Mutations in a nanobody designed against a DUF2442 domain-containing protein

The target is a DUF2442 domain-containing protein from Halodesulfovibrio, possibly a single domain of it. The binder is a 126-residue nanobody, numbered sequentially along its chain.

Target sequence: MEQVHQQKAAKMPPFTKYTYSREGIDCVLFFDEKRKWRITINGITPDAKFKKPDTCLEELVANEVMTAWGVGSEILALVPIELDLWERHKA

Starting nanobody: QVQLVESGGGLVQPGGSLRLSCAASGSIKSIQAVGWYRQAPGKQRELVAHITINRKTNYADSVKGRFTISRDNAKNTVYLQMNSLKPEDTAVYYCNELRPRYSGGRIYIGENDGSWGQGTQVTVSS

Predicted starting complex, target first:
């Protein structure tokens, strides 16, 4: 049973930032001050927000919704959607 | 340095199938895109199919609906499943890394720096 620490584990994820960098591609997936996941790719940060980082990647990258903000589909095809391919950072 | 080695070629009758393997010496997860190419005698090498790190695929018109490229990160291998083979599919098949290039705010896919493996021969004949 989760104890009194459920909030720190449940409301603050163990990793608040993921990065992925290759030539011409610079990505930061992050948990913001309003406790939502957002992504920046090559300096572009959509105003879309997500409860989970996997959903952020699925919608904006895999489903290419981020093209609405000018990130080309050729770039999105080269951004991994599996979190284990990203470098993770603790809170 | 990740090296890619082709295998799975052979002699097959028209209408038959083969599965080619492109095995990596290191982690294929670090490779953003892998392509299968083919070269018939006296012809230029052509890109047949490619698959990206996020599993987006692209196919030459001549193989659409017959060939399937797939990527198995756990086995460090990219596959080319070739069905409904025709004599015109006869060639040496190569796999290679596709190196994305960034210029003018766009990315385009270029060939490797000229490093090619031995390839694997596919012969479709009666």
């Amino acid at each position: 049973m989760e104890q009194v620490h459920q909030q720190k584990a449940a409301k603050m994820p163990p990793f608040t930032k993921y990065t992925y960098s290759r030539e011409g591609i610079d990505c930061v997936l992050f948990f913001d001050e309003k406790r939502k996941w957002r992504i920046t790719i090559n300096g572009i940060t959509p105003d879309a927000k997500f409860k989970k980082p996997d959903t952020c990647l699925e919608e904006l990258v895999a489903n290419e919704v981020m093209t609405a903000w000018g990130v080309g589909s050729e770039i999105l095809a080269l951004v991994p959607i599996e979190l284990d391919l990203w470098e993770r950072h603790k809170a | 340095q990740v090296q890619l080695v082709e295998s799975g070629g052979g002699l097959v009758q028209p209408g038959g199938s083969l599965r080619l393997s492109c095995a990596a010496s290191g982690s294929i997860k670090s490779i953003q895109a892998v392509g299968w190419y083919r070269q018939a005698p006296g012809k230029q090498r052509e890109l047949v199919a490619h698959i990206t790190i996020n599993r987006k695929t692209n196919y030459a018109d001549s193989v659409k609906g017959r060939f399937t490229i797939s990527r198995d990160n756990a086995k460090n291998t990219v596959y080319l499943q070739m069905n409904s083979l025709k004599p015109e599919d006869t060639a040496v098949y190569y796999c290679n890394e596709l190196r994305p290039r960034y210029s003018g705010g766009r990315i385009y896919i270029g060939e490797n720096d000229g490093s090619w493996g031995q390839g694997t021969q596919v012969t479709v004949s009666s």

The site on the target comprises a largely hydrophobic stretch from Ile75 to Ile81, neighbouring residues including Tyr20, Arg22, Ile25 and Leu85, and the acidic Glu64, Glu74, Glu82 and Asp84. Every structure and statement about binding here comes from computation rather than experiment. Each variant mutates the working design, the best nanobody so far, and is compared with it.

Variant 1. Gln32Leu+Ile107Tyr is predicted to destabilize the complex severely, and no reliable pose emerges. In CDR1, Gln32 hydrogen-bonds to target Tyr20 and the Leu78 backbone, which leucine's side chain cannot do. In CDR3, Ile107 rests against target Ile25 and Ile75, where tyrosine may be too bulky. Either mutation could be responsible.

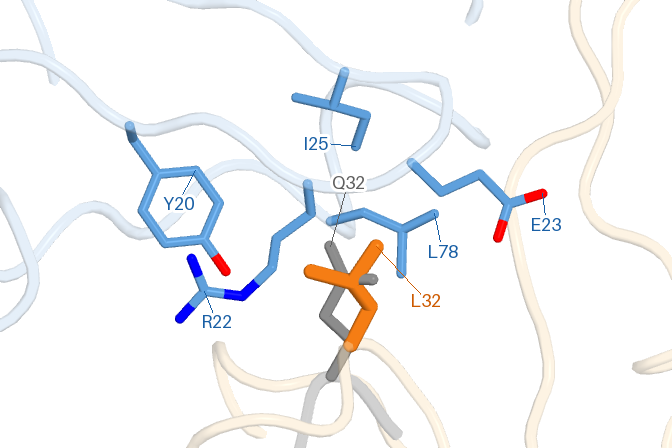
Gln32Leu near target Tyr20, Arg22 and Leu78, with the old side chain gray, the new one orange and target residues blue. Throughout, dashed lines are the polar contacts of just the one model drawn; the description keeps to bonds found in a majority of the models.

Variant 2. Asn54Phe+Ile107Val greatly reduces predicted binding, leaving no dependable pose. Asn54 in CDR2 hydrogen-bonds to the backbone of target Leu76 and Val79. Phenylalanine replaces its small amide with a nonpolar ring, while valine shortens a hydrophobic contact.

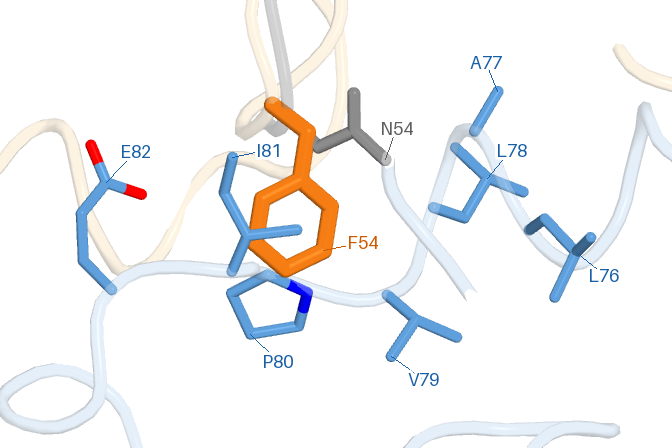
Asn54Phe, overlaid on the earlier design's pose, near target Leu76, Ala77 and Val79.

Variant 3. Ser30Gly+Arg106Ser is predicted to strengthen binding. In CDR1, Ser30 grazes target Arg22, and glycine grazes both Arg22 and Leu85. In CDR3, Arg106 brushes target Glu74, whereas serine has no lasting contact. These faint contacts do not explain the gain, although glycine may let its loop settle more comfortably. This becomes the working design.

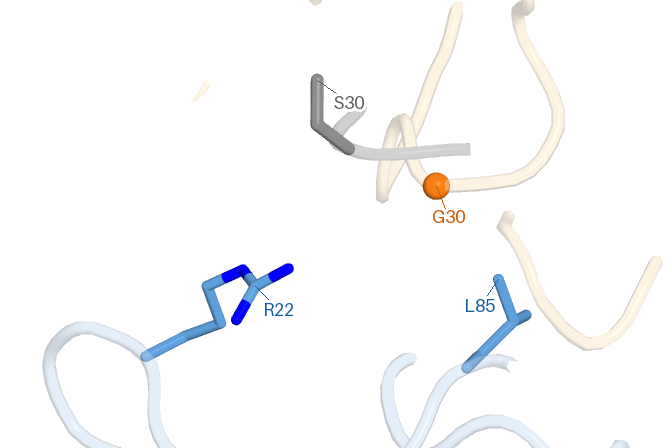
Ser30Gly beside target Arg22 and Leu85.

Variant 4. Lys56His+Ser106Thr is predicted to weaken binding. Lys56 in CDR2 forms a salt bridge with target Glu64 and a hydrogen bond to the Ala62 backbone. The shorter, mostly neutral histidine retains only the packing against target Ala77. Neither residue at binder position 106 makes steady contact, so losing lysine is the likelier cause.

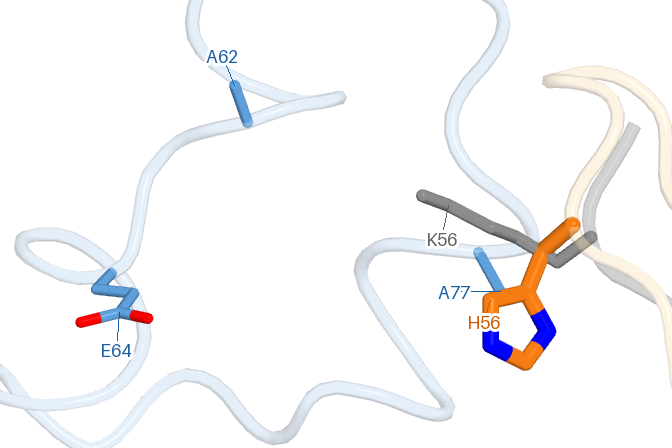
Lys56His beside target Ala62, Glu64 and Ala77.

Variant 5. With Gly30Leu+Ile107Ala, predicted binding is sharply reduced. In the working design, Ile107 spans target Gly24, Ile25, Ile75 and Leu78, but alanine reaches only Ile75, probably leaving this patch underfilled. Leu30 merely grazes target Arg22, and neighbouring binder Lys29 loses its salt bridge to target Asp84.

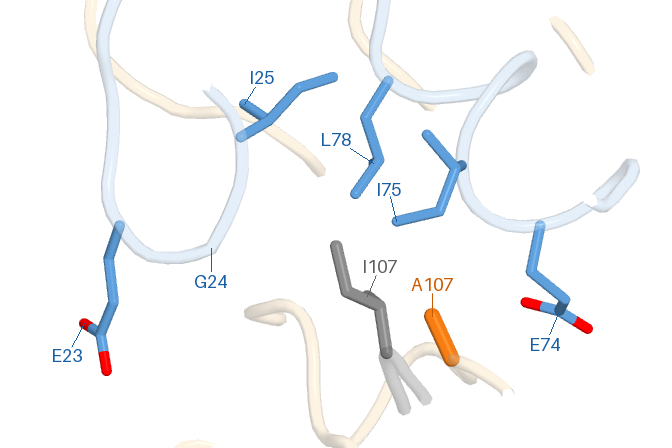
Ile107Ala among target Gly24, Ile25, Ile75 and Leu78.

Variant 6. Gly30Asp+Pro100Ala is predicted to destabilize the complex. Pro100 in CDR3 packs against target Leu78, which alanine only skims, and Asp30 forms no salt bridge with target Arg22. Binder Ile53 gains contact with target Val79, but Lys29, Gln32 and Ile107 lose their links to target Asp84, the Leu78 backbone and Ile25, respectively. The scattered losses suggest shifted loops.

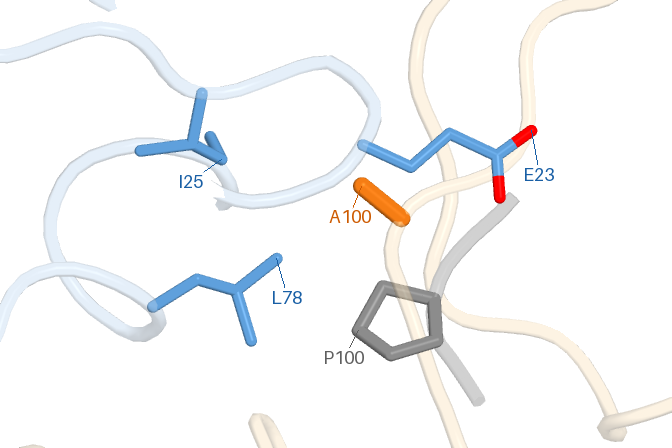
Pro100Ala near target Glu23, Ile25 and Leu78.

Variant 7. Gln32Leu+Asn54Tyr is predicted to weaken binding drastically, and the nanobody cannot be placed with confidence. Both mutations remove amides from positions that hydrogen-bond to the target backbone, at Leu78 and Leu76 respectively. Tyrosine has a hydroxyl, but probably holds it too far out to substitute.

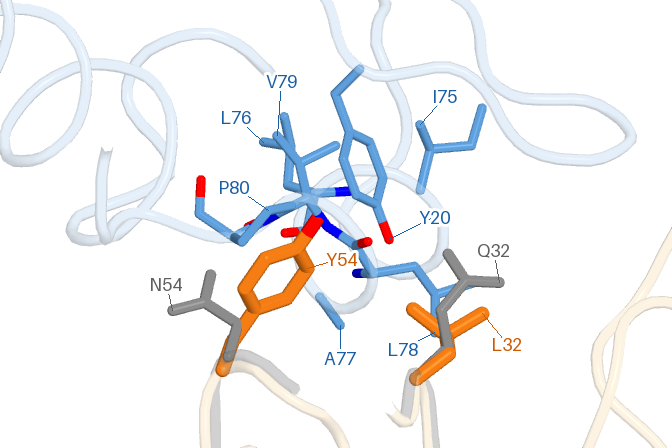
Asn54Tyr and Gln32Leu, overlaid on the earlier design's pose, near target Tyr20, Leu76 and Leu78.

Variant 8. Predicted binding falls steeply with Lys56Tyr+Ile107Met. Like histidine, Tyr56 keeps the contact with target Ala77 but loses those with Ala62 and Glu64. Met107 touches target Glu74, Ile75 and Leu78 while giving up Gly24 and Ile25, so hydrophobicity alone may not suffice. Binder Gln32 also loses its bond to the target Leu78 backbone.

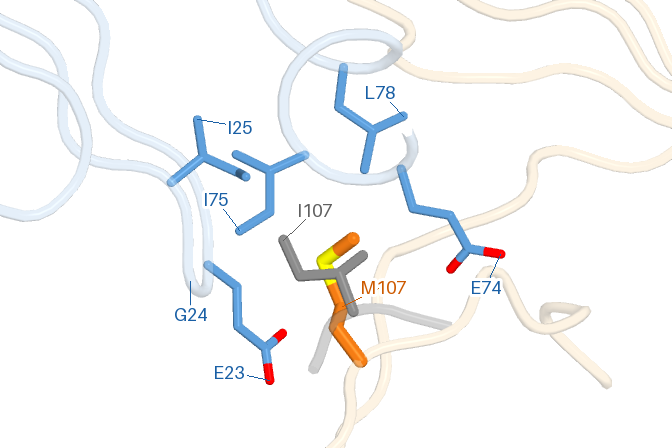
Ile107Met among target Ile25, Glu74, Ile75 and Leu78.

Variant 9. Lys29Arg+Ile109Leu is predicted to stabilize the complex. In CDR1, Lys29 pairs with target Asp84, whereas arginine's broad guanidinium group bridges both Glu82 and Asp84 while packing against Leu85 is preserved. In CDR3, Leu109 contacts target Leu78 as isoleucine does, and binder Lys56 adds packing against target Glu64. The extra salt bridge is a plausible, though unisolated, cause. Both mutations join the working design.

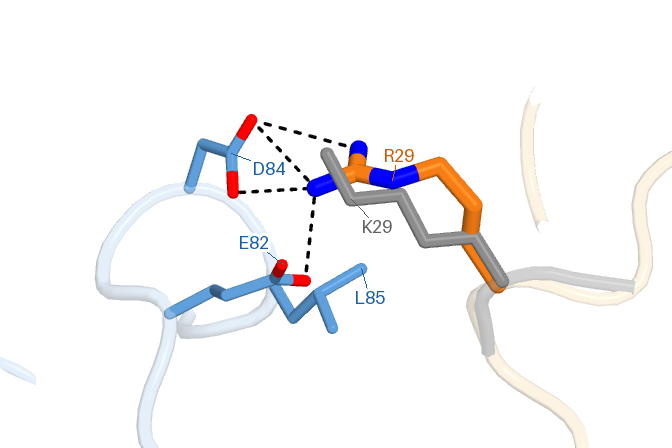
Lys29Arg beside target Glu82, Asp84 and Leu85.

Variant 10. Asn54His+Leu109Ile is predicted to destabilize the complex greatly, with no credible pose. Earlier designs accommodate Ile109, which points to histidine. Although polar, its ring probably cannot reproduce the close fit of Asn54 against the backbone of target Leu76 and Ala77.

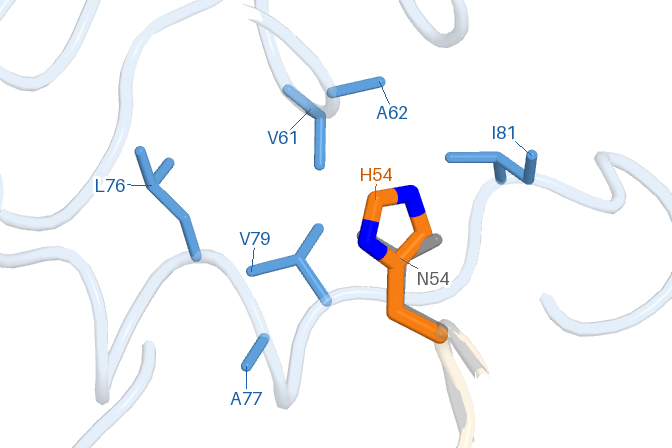
Asn54His near target Leu76, Ala77 and Val79.

Variant 11. Arg29Leu+Gly30Lys markedly reduces predicted binding. Leu29 still packs against target Leu85 but, being uncharged, forfeits the salt bridges to Glu82 and Asp84. Lys30 only brushes target Arg22 and does not replace them. Elsewhere, binder Ile107 trades target Ile25 for Glu74.

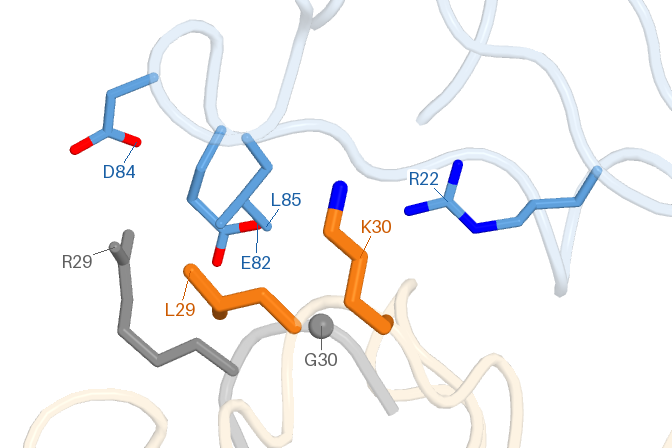
Arg29Leu and Gly30Lys near target Arg22, Glu82, Asp84 and Leu85.

Variant 12. Gly30Arg+Ile53Thr is predicted to weaken binding substantially. In CDR2, Thr53 keeps isoleucine's contacts with target Leu78 and Pro80 and adds Val79, but offers less nonpolar surface. Arg30 just grazes target Arg22. Binder Asn73 and Tyr102 gain hydrogen bonds, which apparently cannot offset these changes together with Gln32 losing the target Leu78 backbone and Ile107 losing target Ile25.

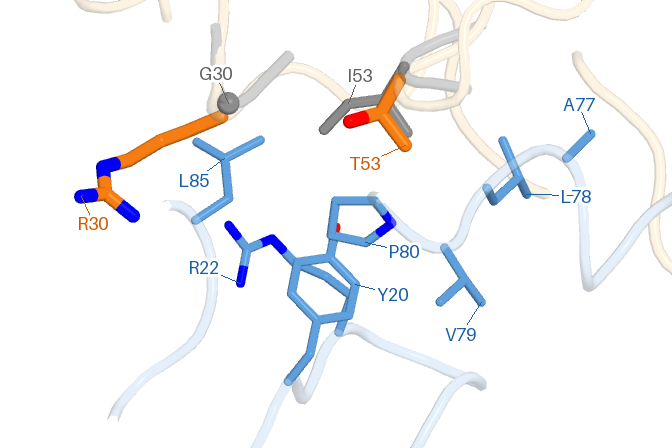
Ile53Thr and Gly30Arg near target Arg22, Leu78, Val79 and Pro80.

Variant 13. For Gly30Thr+Leu109Val, predicted binding is much reduced. Valine seems too short to maintain the contact of Leu109 with target Leu78, although binder Gln32 gains packing there. Like every other replacement for Gly30, threonine loses the light touch on target Leu85, hinting that this loop fits best without a side chain here.

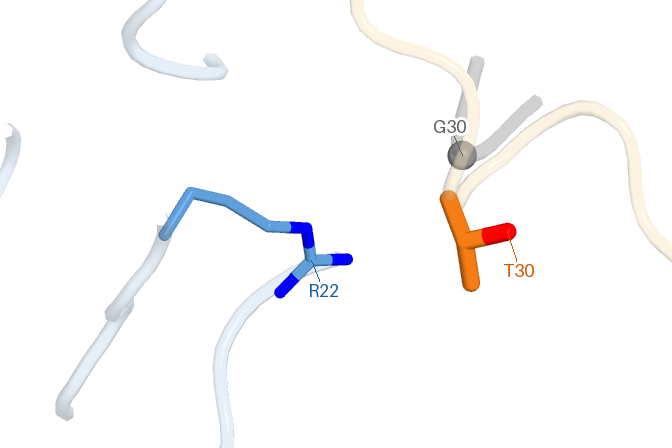
Gly30Thr beside target Arg22.

Variant 14. Tyr102Arg+Ile107Asp is predicted to destabilize the complex strongly. In CDR3, Arg102 packs against target Gly24 as tyrosine does. Asp107, however, abandons isoleucine's hydrophobic contacts and puts a negative charge near target Glu74. Lost packing and repulsion probably account for much of the decline.

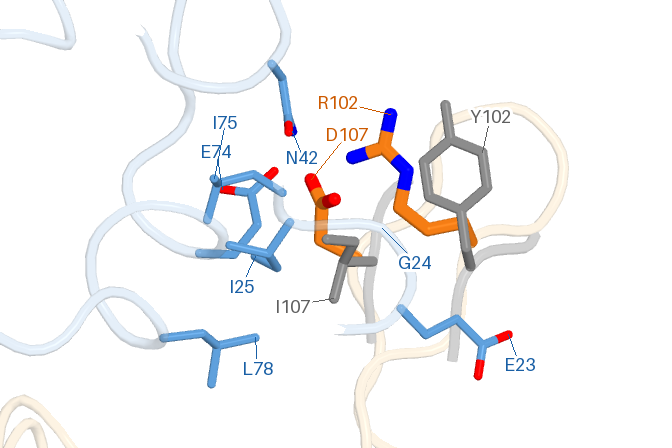
Ile107Asp and Tyr102Arg near target Gly24, Ile25, Glu74 and Ile75.

Variant 15. Thr52Tyr+Asn54Val is predicted to weaken binding severely and yields no trustworthy pose. Thr52 in CDR2 hydrogen-bonds to the backbone of target Ala77 and packs against Ala77 and Leu78, probably leaving little room for tyrosine. Valine is compact but lacks the amide of Asn54, so both neighbouring backbone anchors are altered.

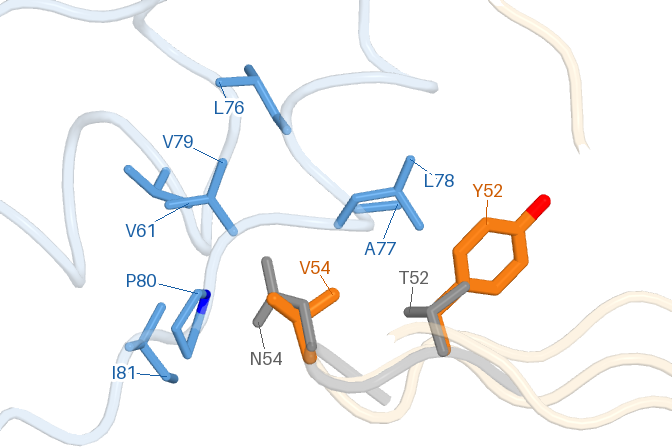
Asn54Val and Thr52Tyr near target Leu76, Ala77 and Leu78.

Variant 16. With Gln32Ile+Pro100His, predicted binding drops heavily and the pose is uncertain. Like leucine, Ile32 has no polar side-chain group to offer target Tyr20 or the Leu78 backbone. Histidine removes proline's loop constraint and may crowd target Leu78.

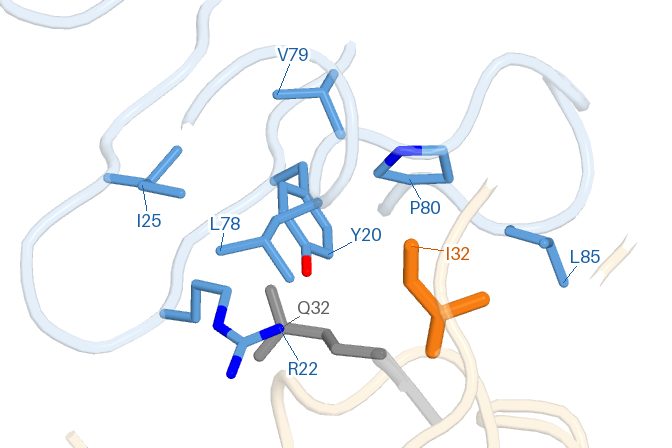
Gln32Ile near target Tyr20, Arg22 and Leu78.

Variant 17. Thr52Glu+Tyr102Asn is predicted to destabilize the complex profoundly, again without a reliable pose. Glutamate, like tyrosine, is larger than Thr52, and it brings charge to a nonpolar spot at target Ala77 and Leu78. Asn102 removes the ring that lies against target Gly24. Their contributions cannot be separated.

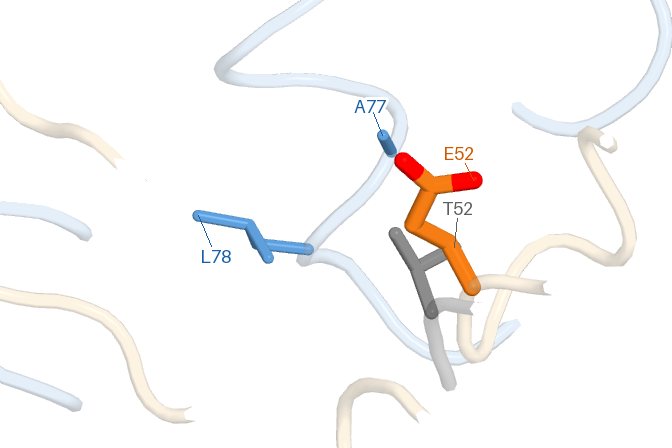
Thr52Glu beside target Ala77 and Leu78.

Variant 18. Ile53Ser+Pro100Val greatly reduces predicted binding. Ser53 exchanges packing against target Leu78 and Pro80 for a hydrogen bond to the Leu78 backbone, and binder Asn73 gains one to target Glu82. Val100 still contacts target Leu78 but lacks proline's rigidity. As with Thr53, new hydrogen bonds seem poor compensation for lost hydrophobic bulk.

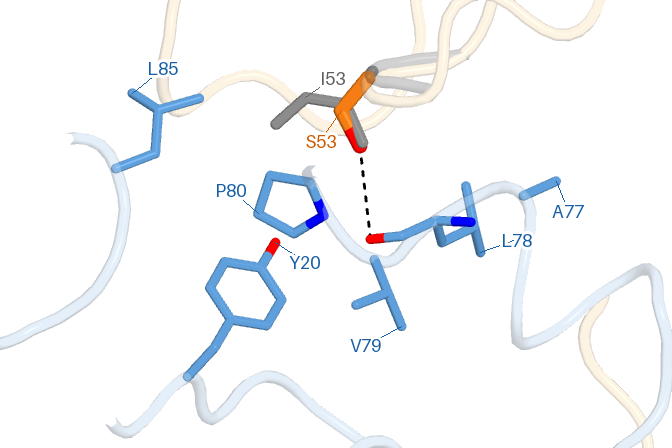
Ile53Ser near target Leu78, Val79 and Pro80.

The best design overall is variant 9, which carries Lys29Arg+Ser30Gly+Arg106Ser+Ile109Leu. Its predicted binding is greatly improved over the starting nanobody, and its modelled interface has moderate confidence.

Final nanobody: QVQLVESGGGLVQPGGSLRLSCAASGSIRGIQAVGWYRQAPGKQRELVAHITINRKTNYADSVKGRFTISRDNAKNTVYLQMNSLKPEDTAVYYCNELRPRYSGGSIYLGENDGSWGQGTQVTVSS

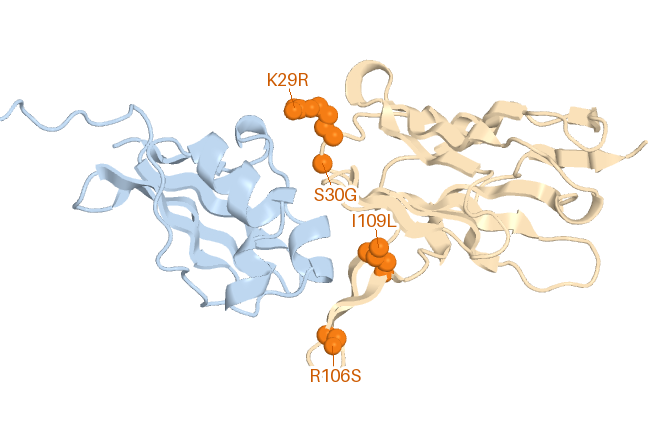
The final complex, with the target pale blue, the binder pale orange and side chains that differ from the start as orange spheres.

Because all mutations come in pairs, preferences at single positions remain inferences. The predictions favor a binder that covers target Leu78 and its neighbours with well-fitted nonpolar side chains, here Ile53, Pro100, Ile107 and Leu109. They also favor precisely sized polar residues, here Gln32, Thr52 and Asn54, that hydrogen-bond to the target backbone from Leu76 to Leu78 and to target Tyr20. Around this core, long cationic side chains suit the target's acids: binder Arg29 and Arg55 meet target Glu82, Arg29 also meets Asp84, and Lys56 meets Glu64. Glycine appears best at binder position 30, and position 106 needs no contact.

The predictions disfavor replacing binder Gln32, Thr52 or Asn54 most clearly, since every such variant loses a reliable pose. They also argue against shrinking the nonpolar side chains at binder positions 53, 107 and 109, removing the charge at 29 or 56, and placing an acid near target Glu74.